# Design review: a minibinder against an iron-sulfur cluster assembly accessory protein

This site on the iron-sulfur cluster assembly accessory protein from Armatimonadota posed a mixed chemical problem. Positively charged lysines lay beside nonpolar side chains and a glycine-rich stretch that offered mostly backbone. A binder had to accommodate all three on one face.

Target sequence: MSEMTLDRNIETTPSIVTLTPAAISQVRYLLQKKGNPALGLRLGVKGGGCSGLSYVMNLEENPTEKDHTYEVEGVRVFVDKKSATFLEGVTLDYSTRNLLEGGWVWSNPNAARGCGCGTSFTPK

Starting 84-residue minibinder: SSYYEYLKALFEKKVPDYADAAMDILNRIGFKPVEESDEDDAEWFADIMVALMSDLGLSEEEKEDLKEKFEEVFREFWKELKSS

Structures and outcomes alike were computed predictions, with nothing measured in a laboratory.

At the start, binder Asp38 and Asp41 formed salt bridges with target Lys66, and Asp41 also paired with target Lys82. Along the binder's fourth helix, Trp44 hydrogen-bonded to the backbone of target Val45, while Phe45, Ile48, Ala51 and Leu52 extended the contact surface. Binder Ile29 rested on target Phe86, and binder Glu36 on target Lys81. Each variant was made from, and compared with, the incumbent, the best design so far. Residues below belong to the binder unless marked as the target's.

1. The F45Y, L56K variant's predicted grip on the target was tighter than before. Tyr45 lay against target Lys82 as phenylalanine had, adding a hydroxyl that may suit such polar surroundings. Loop position 56 made no lasting contact in either form. Elsewhere, Glu36 gained a salt bridge with target Lys81 and contact with target Lys66, and Trp44 reached target Ser83. Neither edit could be credited alone, and both were carried forward.

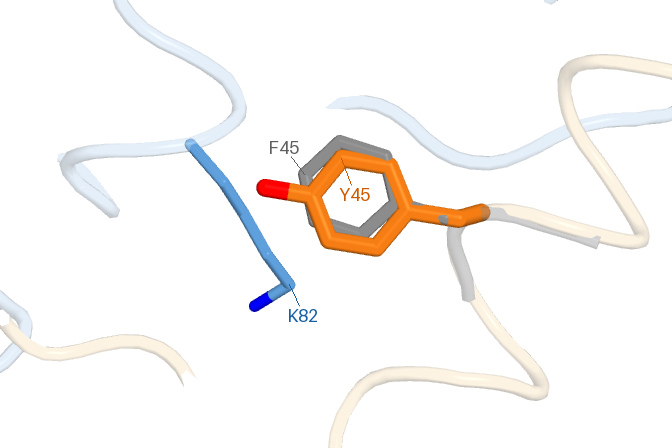
F45Y beside target Lys82, with the old side chain gray, the new one orange and target residues blue. These views use one predicted model apiece and draw its polar contacts as dashes; the text follows the consensus of the predictions, so the two can differ.

2. For P33A, V34I and S37A, the predicted change in binding was a decrease. In the third helix, Val34 had touched target Lys81, but isoleucine did not, and position 33 stayed out of contact. Ala37 lost serine's faint contact with target Lys82. Arg28 also left target Lys124, and Glu36 lost packing against target Lys66 and Lys81, suggesting that this region sat less snugly. The incumbent stayed.

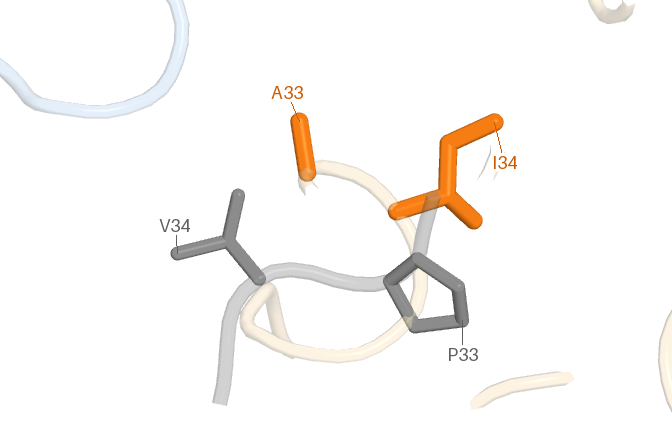
V34I and P33A, with the old binder laid onto the new pose and no target residue near enough to draw.

3. Checked in silico, I29M, E36D and A51M looked like a large downgrade. No reliable bound arrangement emerged, leaving only the old contacts to interpret. Ala51 had fitted against target Gly47 and Gly52, where methionine may have been too bulky. Shortening Glu36 could also have strained its salt bridge, while Met29 changed the shape offered to target Phe86.

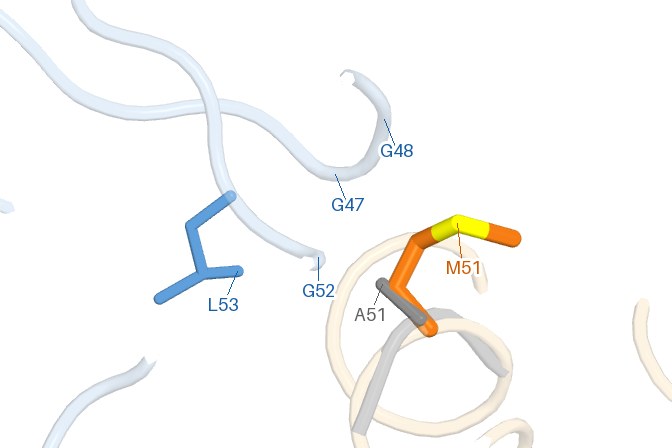
A51M with target Gly47, Gly48, Gly52 and Leu53.

4. Variant E36G, Y45L, assessed against the target, showed a large loss in predicted affinity and could not be placed with confidence. Glycine removed the acid that had paired with target Lys81 and may have destabilized the third helix. Leucine removed the ring lying along target Lys82. Either loss could have mattered, and neither edit was kept.

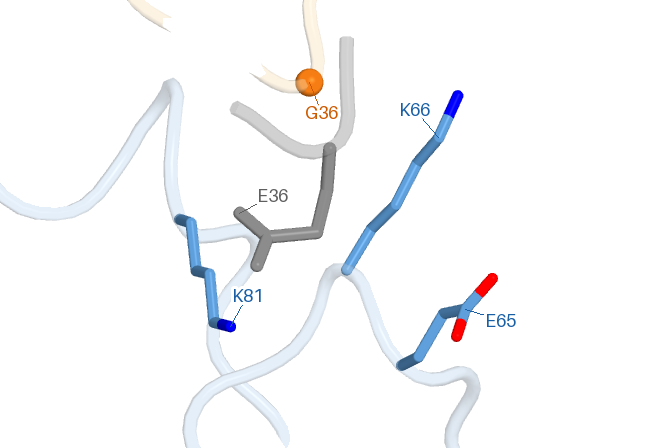
E36G with target Glu65, Lys66 and Lys81.

5. Were the binder to take on R28Q, D38L and D47A, the expected result would be a large loss of binding. Leu38 still touched target Lys66 from its loop but could not form aspartate's salt bridge. Gln28 exchanged packing on target Lys124 for a hydrogen bond to its backbone, and position 47 still only grazed target Gly47. The Glu36 salt bridge disappeared, as did the contacts of Trp44 with target Ser83 and Tyr45 with target Lys82. Removing acids near a lysine-rich surface plausibly contributed.

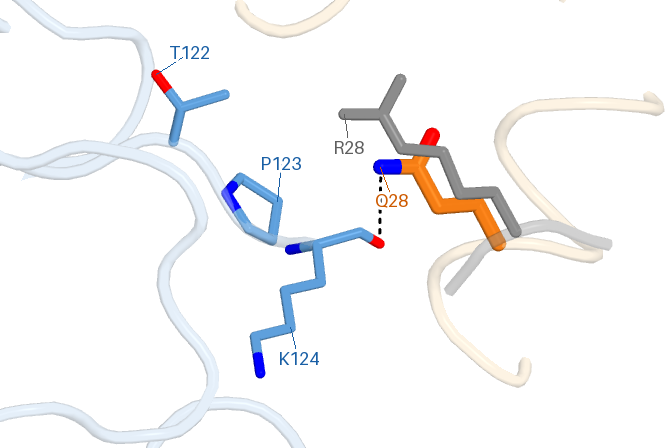
R28Q with target Thr122, Pro123 and Lys124.

6. The modeled complex suggested that Y6F, R28L and P33V, versus the incumbent, tightened binding. In the second helix, Arg28 had rested on target Lys124, whereas Leu28 lay against target Phe86 and made a backbone hydrogen bond to target Thr85. Val33 reached target Lys81 and Lys82, where proline had made no steady contact. Position 6, in the first helix, stayed off the interface. The new nonpolar packing may have outweighed Glu36's loss of its salt bridge and packing. All three edits were carried forward.

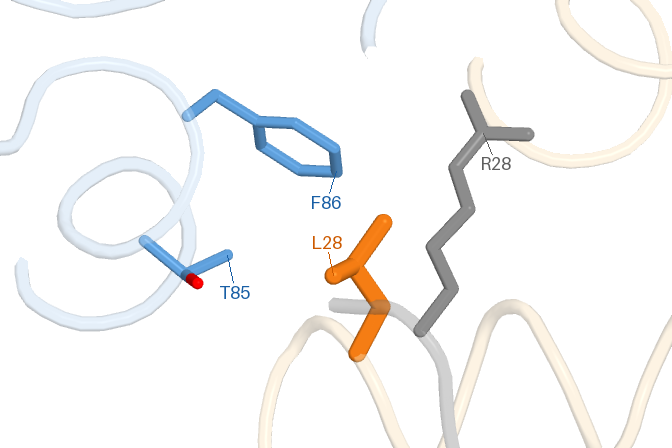
R28L with target Thr85 and Phe86, the old binder laid onto the new pose.

7. With L28W and I29G, the predicted grip was far looser. Trp28 spread over target Thr85, Phe86 and Pro123, and the backbone hydrogen bond to target Thr85 passed to Gly29. Glycine, however, had no side chain to replace Ile29's packing against target Lys82 and Phe86. The larger neighbor apparently did not compensate.

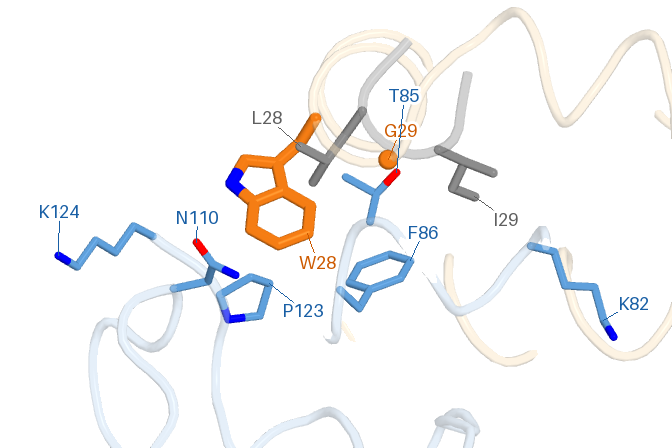
L28W and I29G with target residues including Lys82, Thr85, Phe86 and Pro123.

8. The computed change in binding for L28E, I29V and D38E was a large decrease. Positions 28 and 29 both lost their hold on the target. Glu38 touched target Lys66 without the former salt bridge and came near target Glu65, a likely source of repulsion. The binder shifted: Val33 lost its contacts while Gly30, Val34 and Glu36 found new ones. Keeping the charge at position 38 had not preserved its pairing.

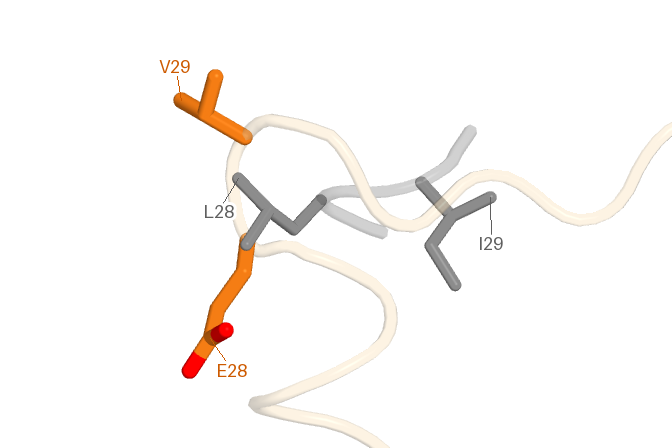
I29V and L28E, with the old binder laid onto the new pose and no target residue within drawing range.

9. In silico, E62Q and E80A looked like a wash. Both positions lay in the fifth helix and had no steady target contact before or after, which probably explained why their charges were dispensable. The incumbent was retained.

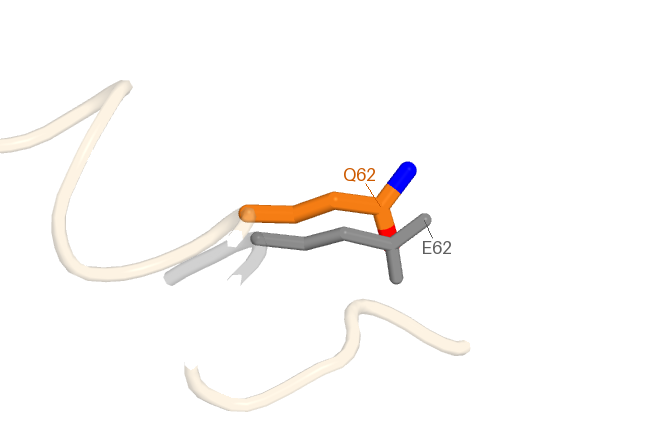
E62Q, with no target residue close enough to draw.

10. Variant L28E, I29F, L52H registered a large loss in computed affinity. Glu28 lost leucine's contacts, and Phe29 only brushed target Thr85 and Phe86. His52 kept target Phe86 and Pro123 but lost target Leu53. Val33 also parted from target Lys81, and Ala51 from target Gly47. Three aliphatic side chains around target Phe86 had changed together, and their replacements probably matched that nonpolar patch less well in polarity or shape.

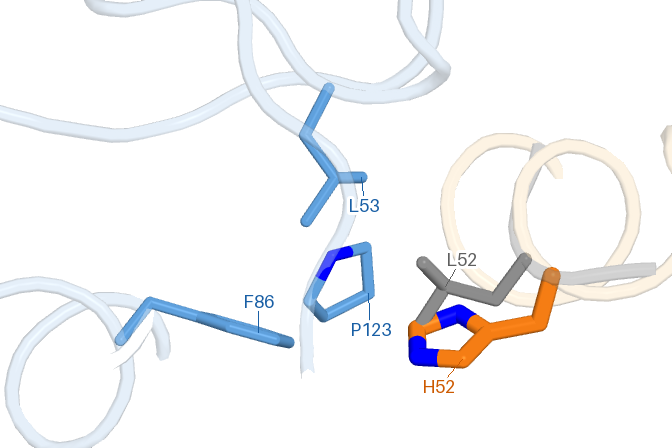
L52H with target Leu53, Phe86 and Pro123.

11. Taking on I29Q, D38Q and D41W was predicted to bring a large loss of binding. There was no dependable pose from which to read new contacts. The edits removed both aspartates that had paired with target Lys66, one of which also served target Lys82, and made position 29 polar. Lost charge complementarity was a reasonable explanation, though not an isolated one.

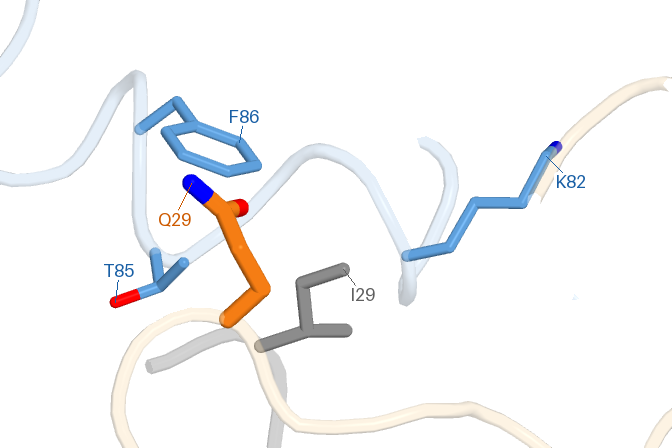
I29Q with target Lys82, Thr85 and Phe86, the variant laid onto the earlier design's pose.

12. Modeling suggested that E36N, D47N and I48E greatly loosened binding, and it left the binder's placement uncertain. Glu36 and Asp47 had been marginal contacts in the incumbent, whereas Ile48 had leaned on target Lys46. Suspicion therefore fell on Glu48: even near a lysine, a carboxylate can be costly to remove from water.

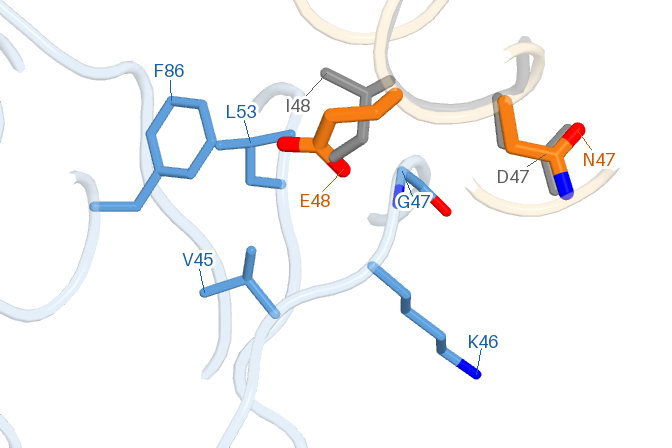
I48E and D47N with target Val45, Lys46, Gly47, Leu53 and Phe86, the variant laid onto the earlier design's pose.

13. The L28K, Y45K, D47P variant's modeled grip was far looser, with no trustworthy bound arrangement. Lysines replaced side chains that had lain against target Phe86 and Lys82, bringing positive charge toward an already positive site. Asp47 had scarcely touched the target, but proline, lacking a backbone NH, may have disrupted the fourth helix.

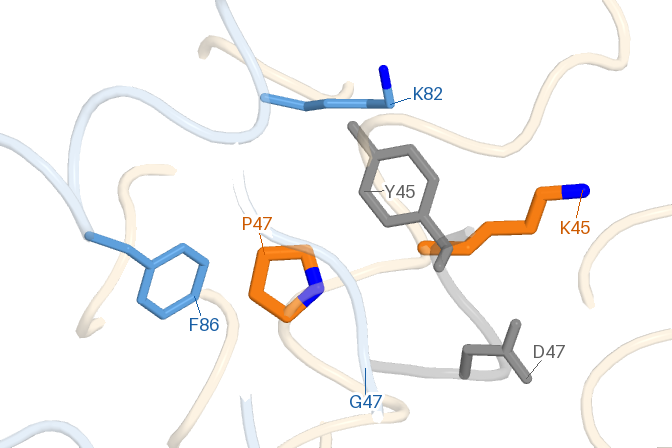
Y45K and D47P with target Gly47, Lys82 and Phe86, the variant laid onto the earlier design's pose.

14. For L28Q, W44F and I48S, predicted binding decreased sharply, and the pose was unresolved. Phenylalanine lacks the indole NH with which Trp44 could bond to the backbone of target Val45. Gln28 and Ser48 also offered less nonpolar surface where their predecessors had met target Phe86 and Lys46. The effects could not be separated.

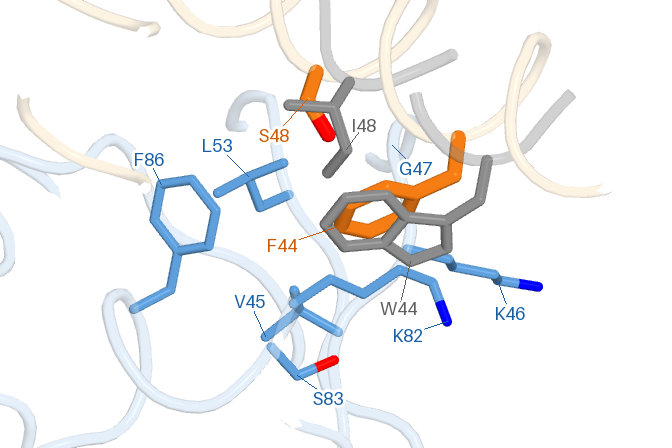
W44F and I48S with target residues including Val45, Lys46, Lys82 and Phe86.

15. Checked computationally, D47H, I48V and A51T came out about even with the incumbent. His47 met target Gly47 more fully than aspartate had, and Val48 touched target Leu53 in place of target Lys46. Thr51 kept alanine's contacts and added a hydrogen bond to the backbone of target Gly48. Gains and losses may have cancelled, but the contacts did not show why. The edits were not carried forward.

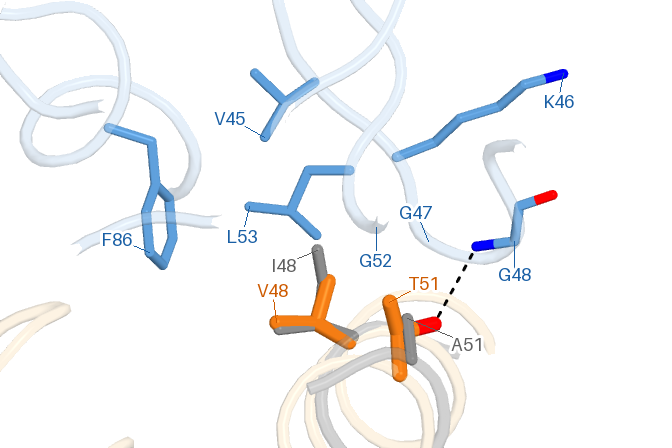
A51T and I48V with target residues including Lys46, Gly47, Gly48, Gly52 and Leu53.

16. Variant I29F, V33D, W44Y showed a large loss in modeled affinity and found no convincing placement. Aspartate might have seemed suited to target Lys81 and Lys82, but Val33 had met them through packing, probably along their hydrocarbon stems. Tyr44 may have been unable to reproduce tryptophan's hydrogen-bond geometry, and Phe29 replaced a compact branched side chain with a ring.

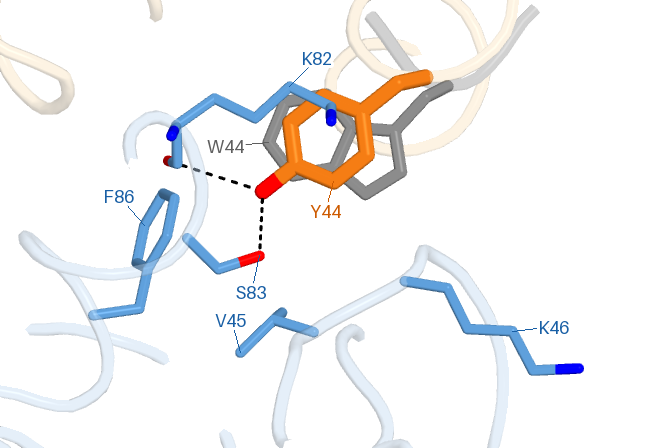
W44Y with target Val45, Lys46, Lys82, Ser83 and Phe86.

17. Were I29A and D40N adopted, the predicted result would be much weaker binding. Ala29 lost target Lys82 and Phe86, and Asn40 lost aspartate's slight contact with target Lys66. The binder moved, giving up Leu28's backbone hydrogen bond and Val33's packing, while Phe31, Lys32 and Ile48 gained contacts. Because Asp40 had been peripheral, trimming Ile29 seemed the likelier cause, although the lost charge could have contributed.

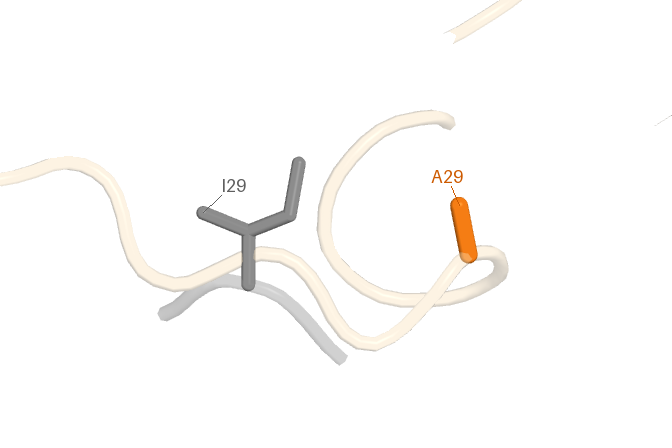
I29A, with the old binder laid onto the new pose and no target residue near enough to show.

18. The model indicated that E36A, D40N and D41F greatly loosened binding, without yielding a reliable complex. All three edits removed acids, but only Asp41 had held salt bridges in the incumbent, with target Lys66 and Lys82. Losing those pairs, along with broader electrostatic attraction, probably accounted for the decline.

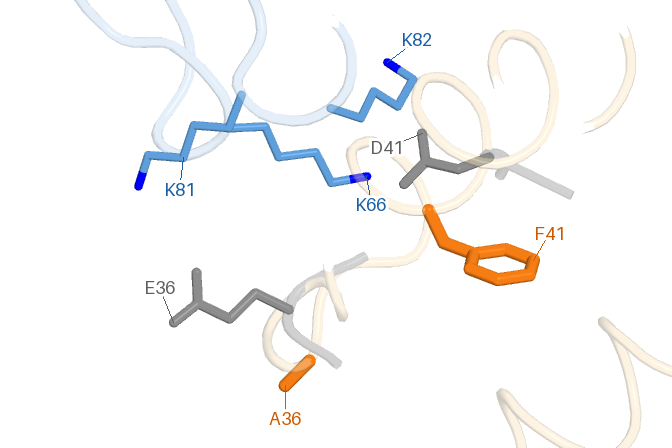
D41F and E36A with target Lys66, Lys81 and Lys82, the variant laid onto the earlier design's pose.

19. In silico, A51N and L52V looked like a downgrade. Asn51 added target Gly48 to alanine's contacts, while the shorter Val52 kept target Leu53 and Pro123 but no longer reached target Phe86. Leu28 gained target Pro123 and Ile29 a backbone hydrogen bond to target Thr85, but Val33 lost target Lys81. Reduced cover over the target's phenylalanine may have outweighed the additions. The incumbent stayed.

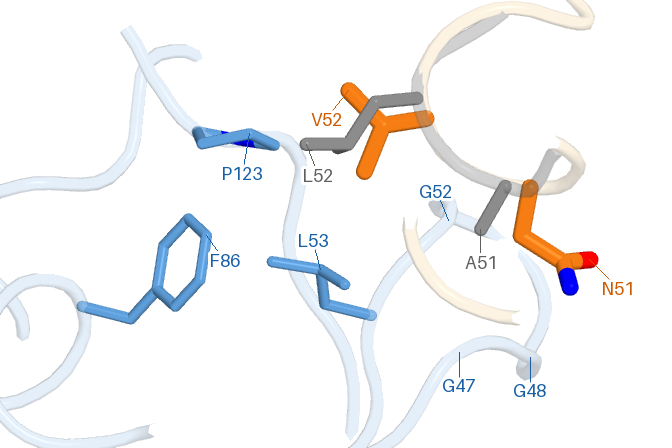
A51N and L52V with target Gly47, Gly48, Gly52, Leu53, Phe86 and Pro123.

The best design overall was variant 6, carrying Y6F, R28L, P33V, F45Y and L56K. It was predicted to bind far better than the starting design, with a confidently modeled interface.

Final sequence: SSYYEFLKALFEKKVPDYADAAMDILNLIGFKVVEESDEDDAEWYADIMVALMSDKGLSEEEKEDLKEKFEEVFREFWKELKSS

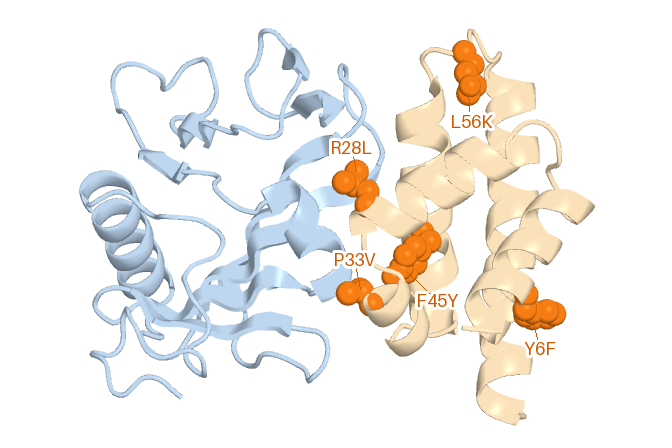
The whole final complex, with the target pale blue, the binder pale orange and side chains that differ from the start as orange spheres.

The predictions favored aliphatic cover over target Phe86, supplied by Leu28, Ile29 and Leu52, with Val33 against target Lys81 and Lys82. Every variant that replaced Ile29 fared far worse, although each carried other edits. They also favored short acids at positions 38 and 41 to pair with target Lys66 and Lys82, tryptophan at 44 to bond with the backbone of target Val45, and an aromatic ring at 45. Along the target's glycine-rich stretch, they favored a branched nonpolar residue at 48 and a small one at 51, where valine and threonine were tolerated together. The Glu36 salt bridge and the acids at 62 and 80 appeared dispensable.

Since no edit was tested alone, the cautions remain inferences. The predictions argued against removing the paired aspartates, adding positive charge opposite the target's lysines, putting charged or polar side chains at the nonpolar contacts, placing a long side chain at 51, or introducing proline into the fourth helix.